Biochemist: How does a nanobody grip helices where exposed hydrocarbon sits among charged and polar side chains? Covering the greasy parts can mean stripping water from their neighbours. That is the problem posed by this target, a Staphylococcus protein containing a ribosomal protein eL8/eL30/eS12/Gadd45 domain.

Target sequence: MNQQQILNFLGLAMRAGKVKTGESVILAELKKHRLKLVLIASDASDNTKNNLINKCHSYQTPYRIISHRDDLGDALGKSARVNIGITDQGFAKKLMSMIDE

Starting nanobody: QVQLQESGGGVVGPGGSLRLACAFSGRISSNMIMAWFRQTPGEERDFVAAIQLKDDSTSYGDFVEGRFTITRDNAKNTVNLQMNFLKPEDTADYYCAAFNRDESGKNTLYWGQGTQVTVSS

Structure prediction before any mutation:
């Protein structure tokens, strides 16, 4: 796994308009089954991680725990982010493949 | 600092094929991602395909469904999009793009001028 390559690709996904962030936005999109992957910062609190994982499970949405909030935010051109939703299946499949290698 | 020039657009019948090319030059990094996007009037640009320069790994938008193939020719500094089984809904302006994340972590996306693809009977 090359984390810089993963973050680069996440940045492309953001510029392609295939990324959502923000806890309330992520929950809304999960309920509508619009997210194909949720990324969770490894340095999120246990409470935050457990809540996100439970919601992903409830809505049958894959998730991965990667990186840190500052790096995830930087990849999107934004401040620190602990949760990121991917709305496109192609980007989601590629990101999971890169993370799981 | 990155220059992109698309070519290969045109008019083709349904089921036909076209091959787009994007010549790129300037400050090129092995960490760059080259990509194709498309746009119809009044809409946002849609992701078509990407290739990472580091290892030539590829990704595609959902609507592609195996019909398009992105490749790179390192000798010519070009990225090509082979488009097969074209449908009228593939009609759009196709843009080459280069995505880079610099040493400071800043993301920059460079765009070409676009090339028109029209699929009509």
């Amino acid at each position: 796994m090359n984390q810089q390559q993963i973050l680069n690709f996440l940045g492309l996904a953001m510029r392609a308009g295939k990324v959502k962030t923000g806890e309330s936005v992520i929950l809304a999109e999960l309920k509508k089954h619009r997210l194909k992957l949720v990324l969770i910062a490894s340095d999120a609190s246990d409470n935050t991680k457990n809540n996100l994982i439970n919601k992903c499970h409830s809505y049958q949405t894959p998730y991965r725990i990667i990186s840190h909030r500052d790096d995830l935010g930087d990849a999107l051109g934004k401040s620190a982010r602990v949760n990121i939703g991917i709305t496109d299946q192609g980007f989601a499949k590629k990101l999971m493949s890169m993370i799981d290698e | 600092q990155v220059q992109l020039q698309e070519s290969g657009g045109g008019v083709v019948g349904p089921g036909g094929s076209l091959r787009l090319a994007c010549a790129f030059s300037g400050r090129i990094s092995s960490n760059m991602i080259m990509a194709w996007f498309r746009q119809t009037p009044g809409e946002e640009r849609d992701f078509v395909a990407a290739i990472q320069l580091k290892d030539d790994s590829t990704s595609y938008g959902d609507f592609v469904e195996g019909r398009f193939t992105i490749t790179r020719d390192n000798a010519k500094n070009t990225v090509n999009l082979q488009m097969n089984f074209l449908k009228p809904e593939d009609t759009a302006d196709y843009y080459c793009a280069a995505f880079n994340r610099d040493e400071s972590g800043k993301n920059t996306l460079y765009w070409g001028q676009g090339t028109q693809v029209t699929v009509s009977s």

Structural biologist: All the structures and binding outcomes we discuss come from computation, and none from measurement. Numbering runs sequentially along each chain, without an antibody scheme. At the start, binder I33 in CDR1 and F99 in CDR3 lie against the target helix bearing N8 and L12, while framework F47 meets target F91. Each trial is built on, and compared with, the best design so far.

Biochemist: What does F99L do in CDR3?

Structural biologist: Predicted affinity falls steeply. The phenylalanine covers target N8, G11, L12 and R15, and with leucine the nanobody has no reliable placement. Glycine leaves an open spot on a helix, which a broad ring probably fills better than a short, branched chain.

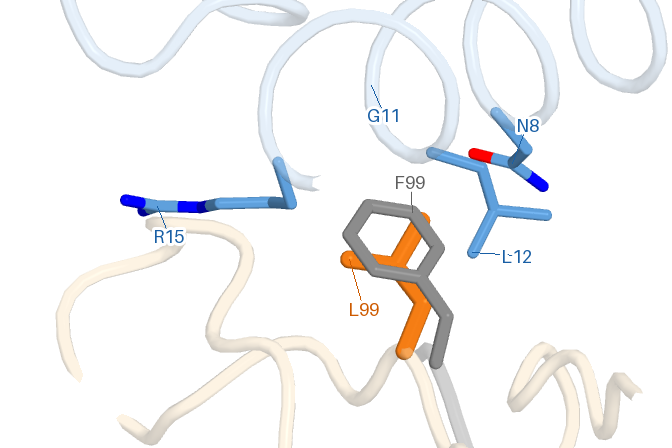
F99L beside target N8, G11, L12 and R15, with the old side chain gray, the new one orange and target residues blue. Dashes in these pictures mark polar contacts in a single prediction; a bond that most other predictions lack is treated as absent in the text.

Biochemist: And N31D, in CDR1?

Structural biologist: It is predicted to be harmless, without helping. The asparagine only grazes target N8, whereas the aspartate hydrogen-bonds to it through its own backbone, which needs no particular side chain. Other contacts come and go, and we keep N31.

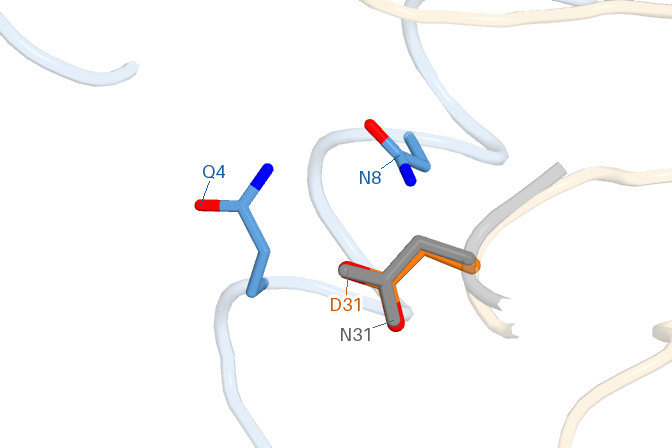
N31D with target Q4 and N8.

Biochemist: How about R101T in CDR3?

Structural biologist: Predicted affinity holds steady. The arginine rests on target D74 and A75 and hydrogen-bonds to the D74 backbone. Threonine bonds to target N8 instead, and binder N107 gains a bond to target R15. Arginine looks replaceable, though it stays for now.

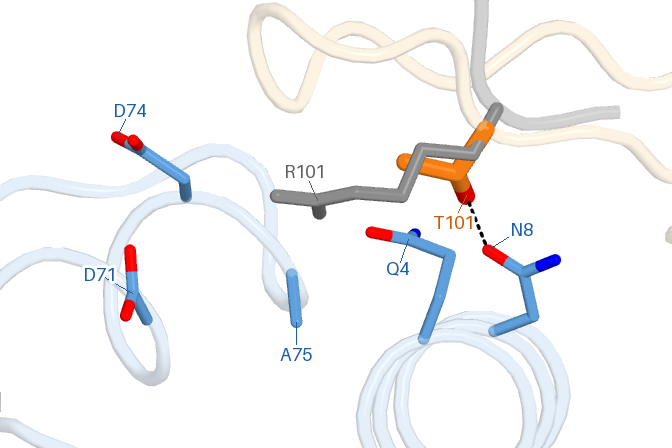
R101T near target N8, D74 and A75.

Biochemist: What happens with Q52R in CDR2?

Structural biologist: It is predicted to weaken binding drastically. The glutamine brushes target Q5, F9, K94 and M98; the arginine variant yields no dependable complex. I infer that a long cation sits badly between hydrophobic side chains and a lysine.

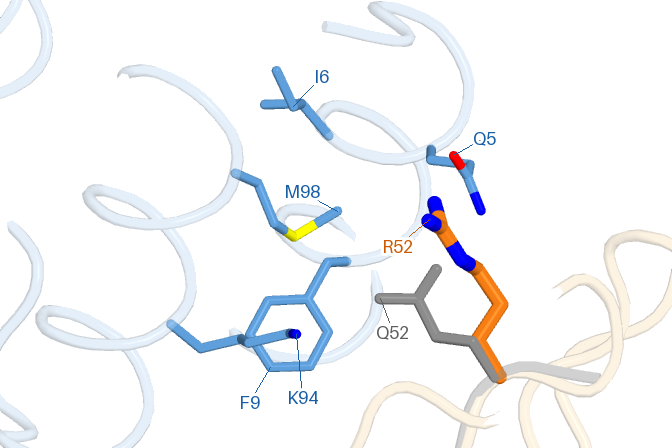
Q52R laid onto the earlier design's pose, with target Q5, F9, K94 and M98.

Biochemist: What about A50S/K54R/L109Y, across CDR2 and CDR3?

Structural biologist: The combination is predicted to be very harmful. Beforehand, binder A50 skims target L12, binder K54 skims target N2 and Q5, and binder L109 leans on target R15. Afterwards the placement is uncertain. A hydroxyl beside leucine or a bulky ring at 109 could be responsible, but neither is isolated.

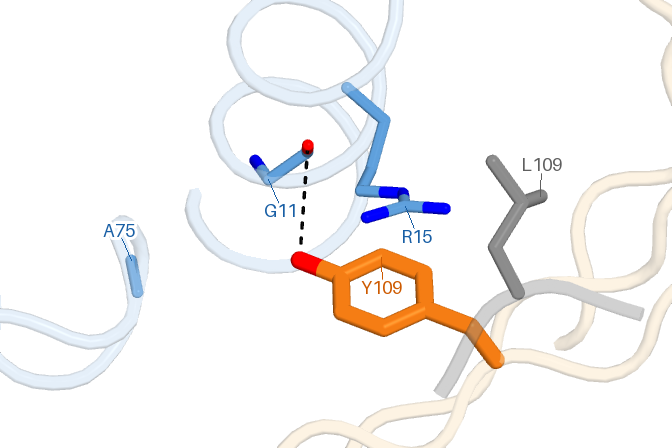
L109Y with target G11, R15 and A75.

Biochemist: And K54N alone?

Structural biologist: Predicted affinity is essentially unchanged. Lysine's faint contact with target N2 and Q5 becomes an equally faint one with Q5. The charge seems to matter little at this rim position, and K54 remains.

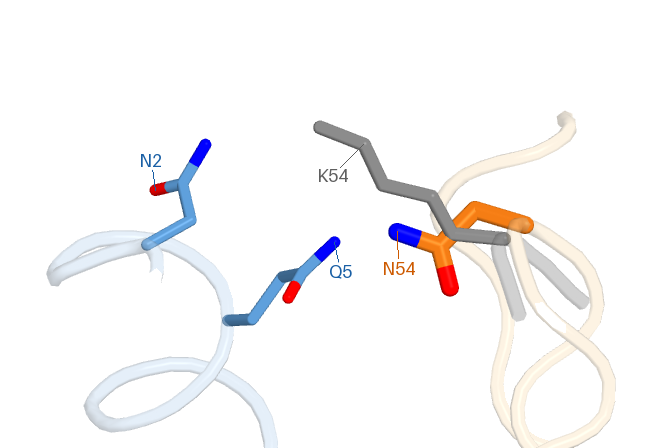
K54N near target N2 and Q5.

Biochemist: How does D55N/N107F fare?

Structural biologist: The pair is predicted to be neutral. Binder 55 stays peripheral, near target Q5. In CDR3, position 107 trades a hydrogen bond to the target A75 backbone for packing against target L76 and G77, while binder S57 gains a bond to target K94. These changes may cancel, and neither mutation is kept.

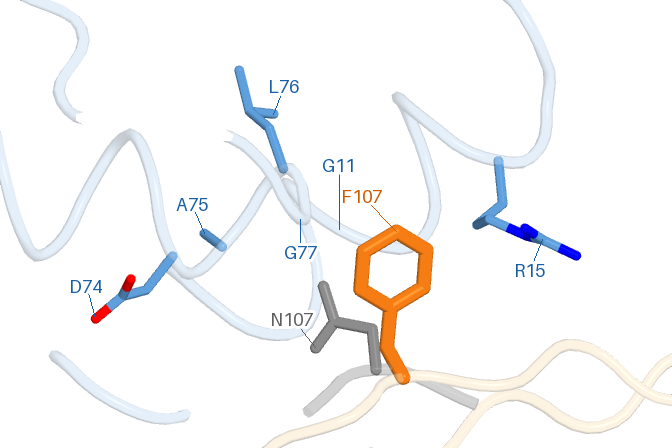
N107F with target A75, L76 and G77.

Biochemist: What comes of I33R/Q52G/G105Y, which alters every CDR?

Structural biologist: A large fall in predicted affinity, with no trustworthy arrangement of the chains. Binder I33 normally sits on target N8, F9 and L12, so arginine would put charge onto a greasy patch. That is only a suspicion, since binder 52 also loses its side chain and binder 105, near target D74, gains a ring.

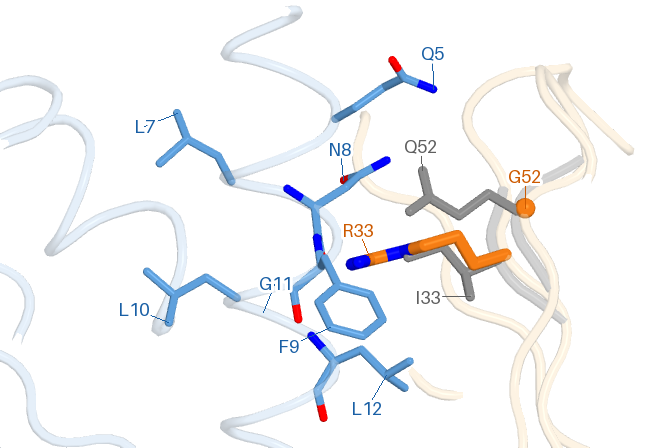
I33R/Q52G laid onto the earlier design's pose, with target Q5, N8, F9 and L12.

Biochemist: And F99Y/R101K, both in CDR3?

Structural biologist: Together they are predicted to strengthen binding, and this becomes the best design so far. Tyrosine keeps the ring's footprint on target N8, G11, L12 and R15. Lysine gives up arginine's hold on target D74 and A75 without finding a stable partner. The contacts don't explain the gain, and neither mutation can take sole credit.

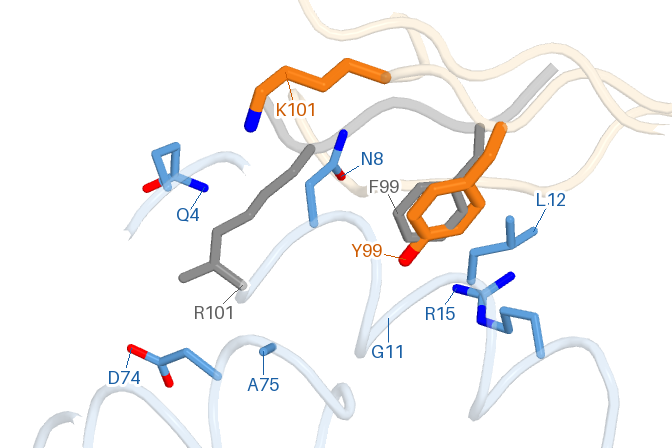
F99Y/R101K with target N8, G11, L12, R15, D74 and A75.

Biochemist: On that background, what does N31L/I33V/Q52R do?

Structural biologist: Predicted affinity falls sharply. In the parent, binder N31 bonds to target N8 through its backbone, binder I33 covers target N8, F9 and L12, and binder Q52 bonds to target Q5. The variant has no credible docking. Q52R was damaging alone and may suffice here, leaving the other mutations unjudged.

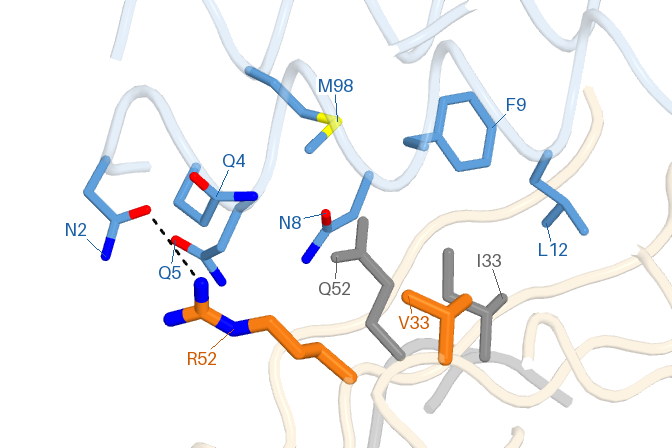
Q52R and I33V with target Q5, N8, F9, L12 and M98.

Biochemist: What about Q52I?

Structural biologist: This is predicted to leave binding about the same. Isoleucine exchanges the hydrogen bond to target Q5 for hydrophobic contact with target M98. Nearby, binder D55 also lets go of that glutamine, while binder S57 and S59 gain bonds to target K94 and the G90 backbone, respectively. It looks like an even trade, so Q52 stays.

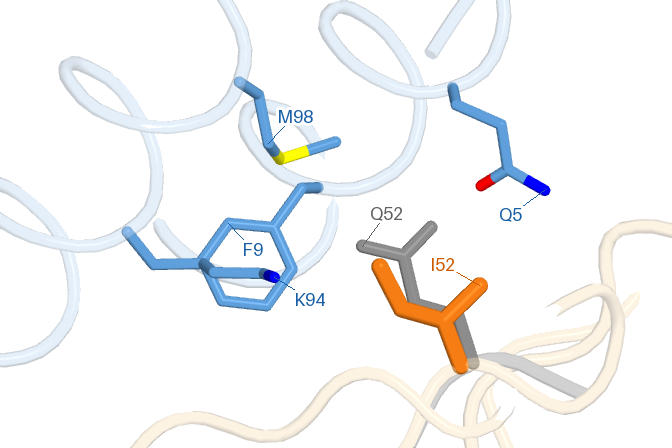
Q52I among target Q5, F9, K94 and M98.

Biochemist: And Q52F?

Structural biologist: Predicted affinity rises, and we carry it forward. The bond to target Q5 goes again, but the ring spans target F9, M98 and K94, whose side chain is mostly hydrocarbon. Binder S59 gains the same backbone bond as with isoleucine, so the wider nonpolar coverage is the likelier explanation.

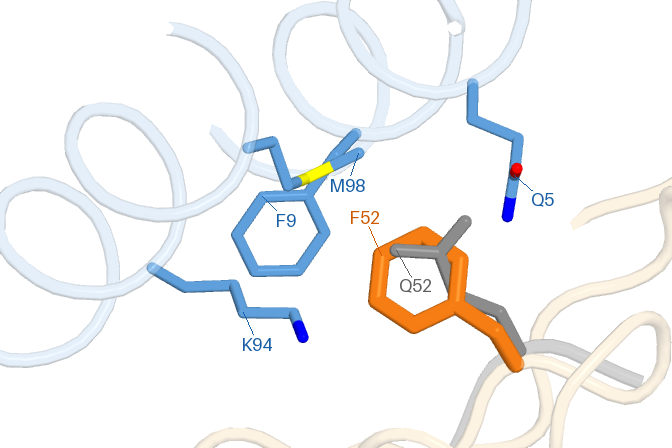
Q52F among target Q5, F9, K94 and M98.

Biochemist: What is the result of F52A/S59E in CDR2?

Structural biologist: It is predicted to weaken binding greatly. Alanine reaches only target F9, abandoning K94 and M98. At binder 59, glutamate loses serine's contact with target F9 and its bond to the G90 backbone, lying against G90 and K94 without a salt bridge. Lost packing and a poorly compensated charge could both contribute.

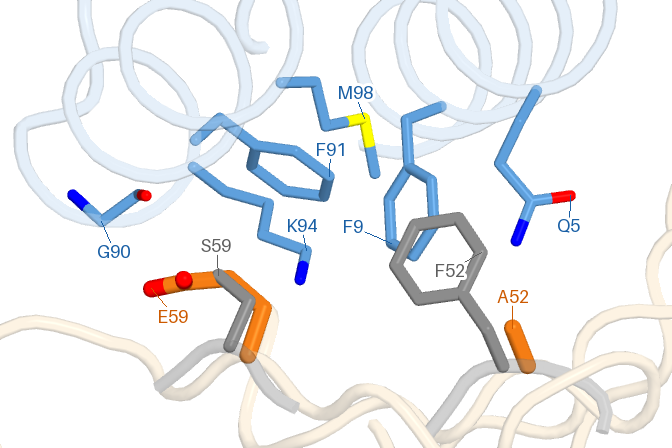
F52A/S59E with target F9, G90, K94 and M98.

Biochemist: How about N31Y/F52H/D55E?

Structural biologist: Again, predicted affinity falls a long way. Binder Y31 now reaches target Q4, and binder E55 hydrogen-bonds to target Q5, but histidine at 52 retains only target F9. Plausibly, gains at the rim cannot repay a smaller, more polar ring on the hydrophobic patch, though the mutations aren't separated.

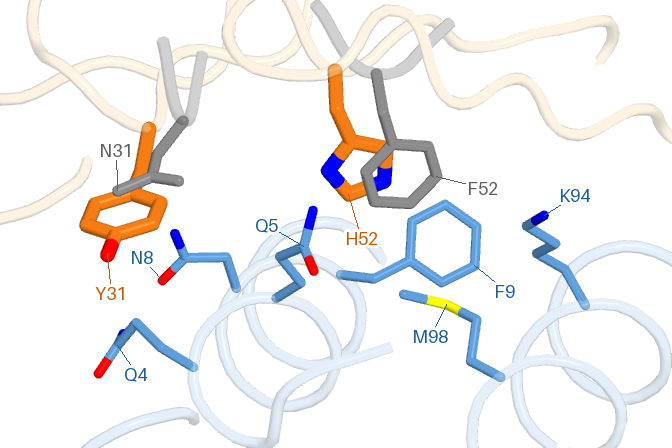
F52H and N31Y with target Q4, F9, K94 and M98.

Biochemist: And D55V/S59N/N107E?

Structural biologist: That set is predicted to be harmful, though less severely. Binder 55 still just grazes target Q5. Asparagine at 59 keeps contact with target F9 and K94 but lacks serine's bond to the G90 backbone. Binder 107 loses its current bond to target N8 and hovers near both R15 and D74, without a salt bridge. Either lost bond might matter.

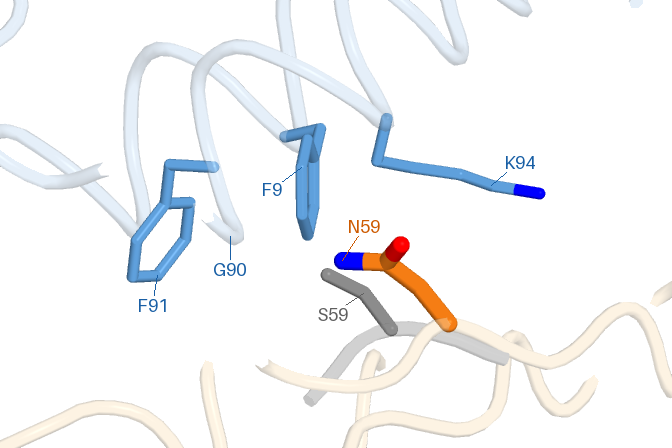
S59N with target F9, G90, F91 and K94.

Biochemist: What does Y99L do?

Structural biologist: Predicted affinity falls heavily. In this background tyrosine covers target N8, G11 and L12, while leucine touches only N8. Alongside F99L, that suggests this stretch of helix needs an aromatic ring's breadth, and hydrophobicity alone is insufficient.

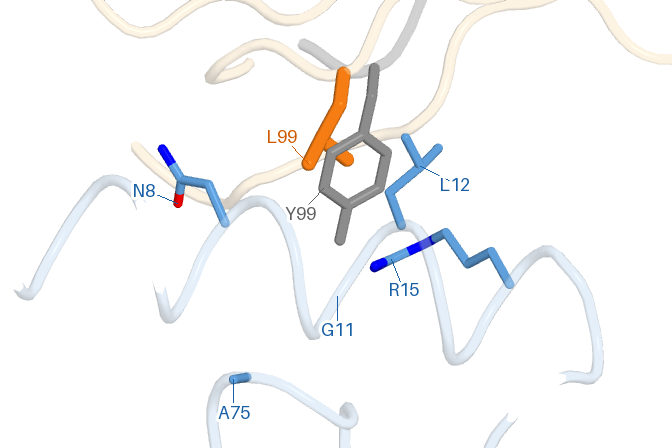
Y99L with target N8, G11, L12 and R15.

Biochemist: What happens with S57D in CDR2?

Structural biologist: It is predicted to strengthen binding substantially, giving a new best design so far. Serine's hydrogen bond to target K94 becomes a salt bridge, and that charge pairing probably drives the gain. Other contacts shift too: binder F52 leaves K94, binder S59 loses its bond to target G90, and framework E44 replaces D46 as the partner of target K18.

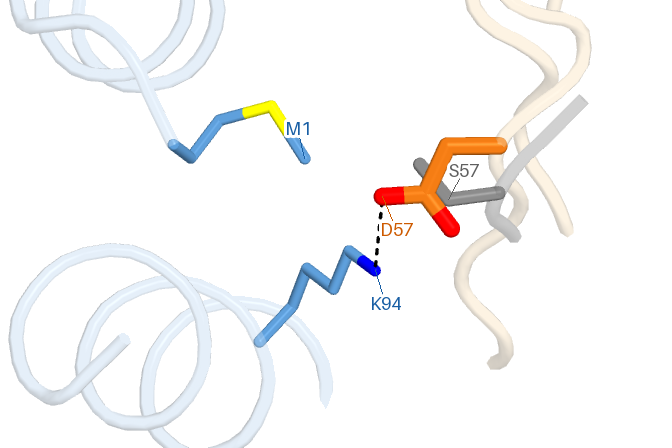
S57D with target M1 and K94.

Biochemist: And K54R/D55Q/N107Q?

Structural biologist: The trio is predicted to be helpful, and all are kept. Binder R54 has no lasting target contact, but Q55 now settles against target Q5. Binder 107 swaps a backbone-mediated bond to target R15 for bonds to the backbone of target A75 and G77, perhaps through glutamine's longer reach. Binder D57 and K101 also gain bonds, to target Q5 and the D74 backbone respectively. The credit can't be divided.

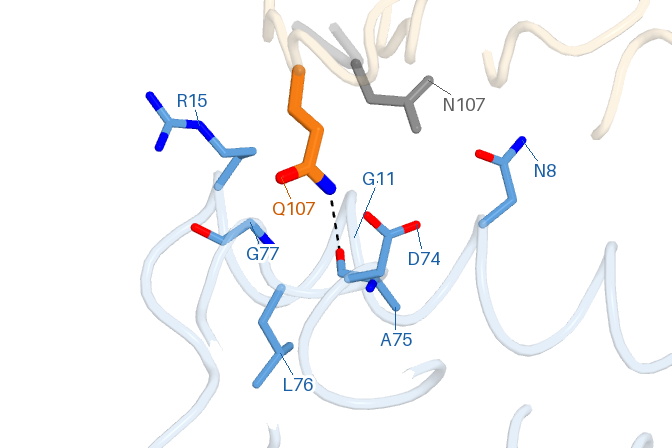
N107Q with target R15, A75, L76 and G77.

Biochemist: What about I33L/S59L?

Structural biologist: Predicted affinity falls markedly. Leucine at 33 touches the same target N8, F9 and L12 as isoleucine, and leucine at 59 adds target F9 to serine's contact with K94. Binder F47 loses target G90, and bonding around target Q5 rearranges. Those changes hardly explain so large a loss; a poorer fit around target F9 is possible.

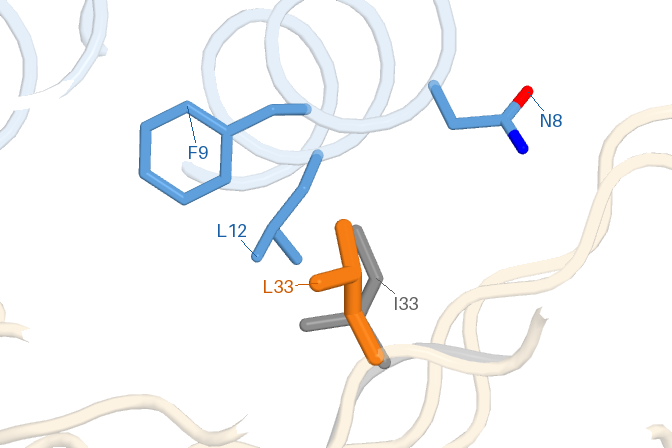
I33L against target N8, F9 and L12.

Biochemist: Which design comes out best overall?

Structural biologist: The one carrying Q52F/K54R/D55Q/S57D/F99Y/R101K/N107Q. Its predicted affinity is far above the start's, and its interface is modelled with confidence.

Final nanobody: QVQLQESGGGVVGPGGSLRLACAFSGRISSNMIMAWFRQTPGEERDFVAAIFLRQDDTSYGDFVEGRFTITRDNAKNTVNLQMNFLKPEDTADYYCAAYNKDESGKQTLYWGQGTQVTVSS

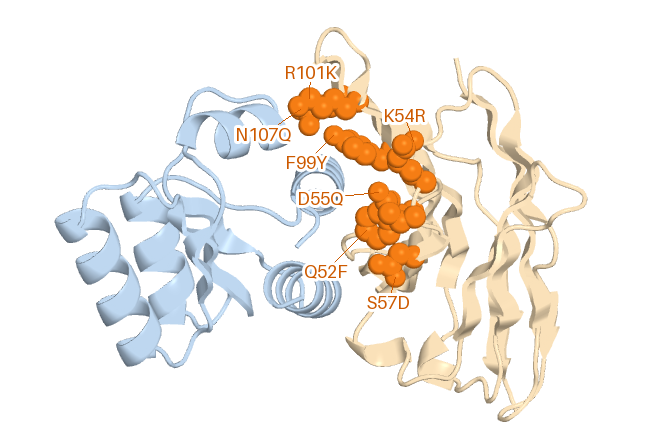
The whole final complex, with the target pale blue, the binder pale orange and side chains that differ from the start as orange spheres.

Biochemist: So what does this target want from a binder?

Structural biologist: The predictions favor aromatic rings at binder 99, over target G11 and L12, and at binder 52, where phenylalanine covers target F9 and M98. They also favor aspartate at binder 57, paired with target K94. Each preference has support from a single mutation.

Around these, binder I33 and L109 and framework F37 and F47 supply nonpolar contact with target residues including L12, A16 and F91. At the edges, binder E44, D62 and K101 pair with target K18, K93 and D74, respectively, and binder Q107 bonds to the target backbone, although their individual worth is unresolved. Binder 54 appears permissive.

The predictions argue against leucine at binder 99 and arginine at 52. More tentatively, they favor keeping isoleucine at 33 and serine at 59, since every replacement there comes in a combination predicted to weaken binding.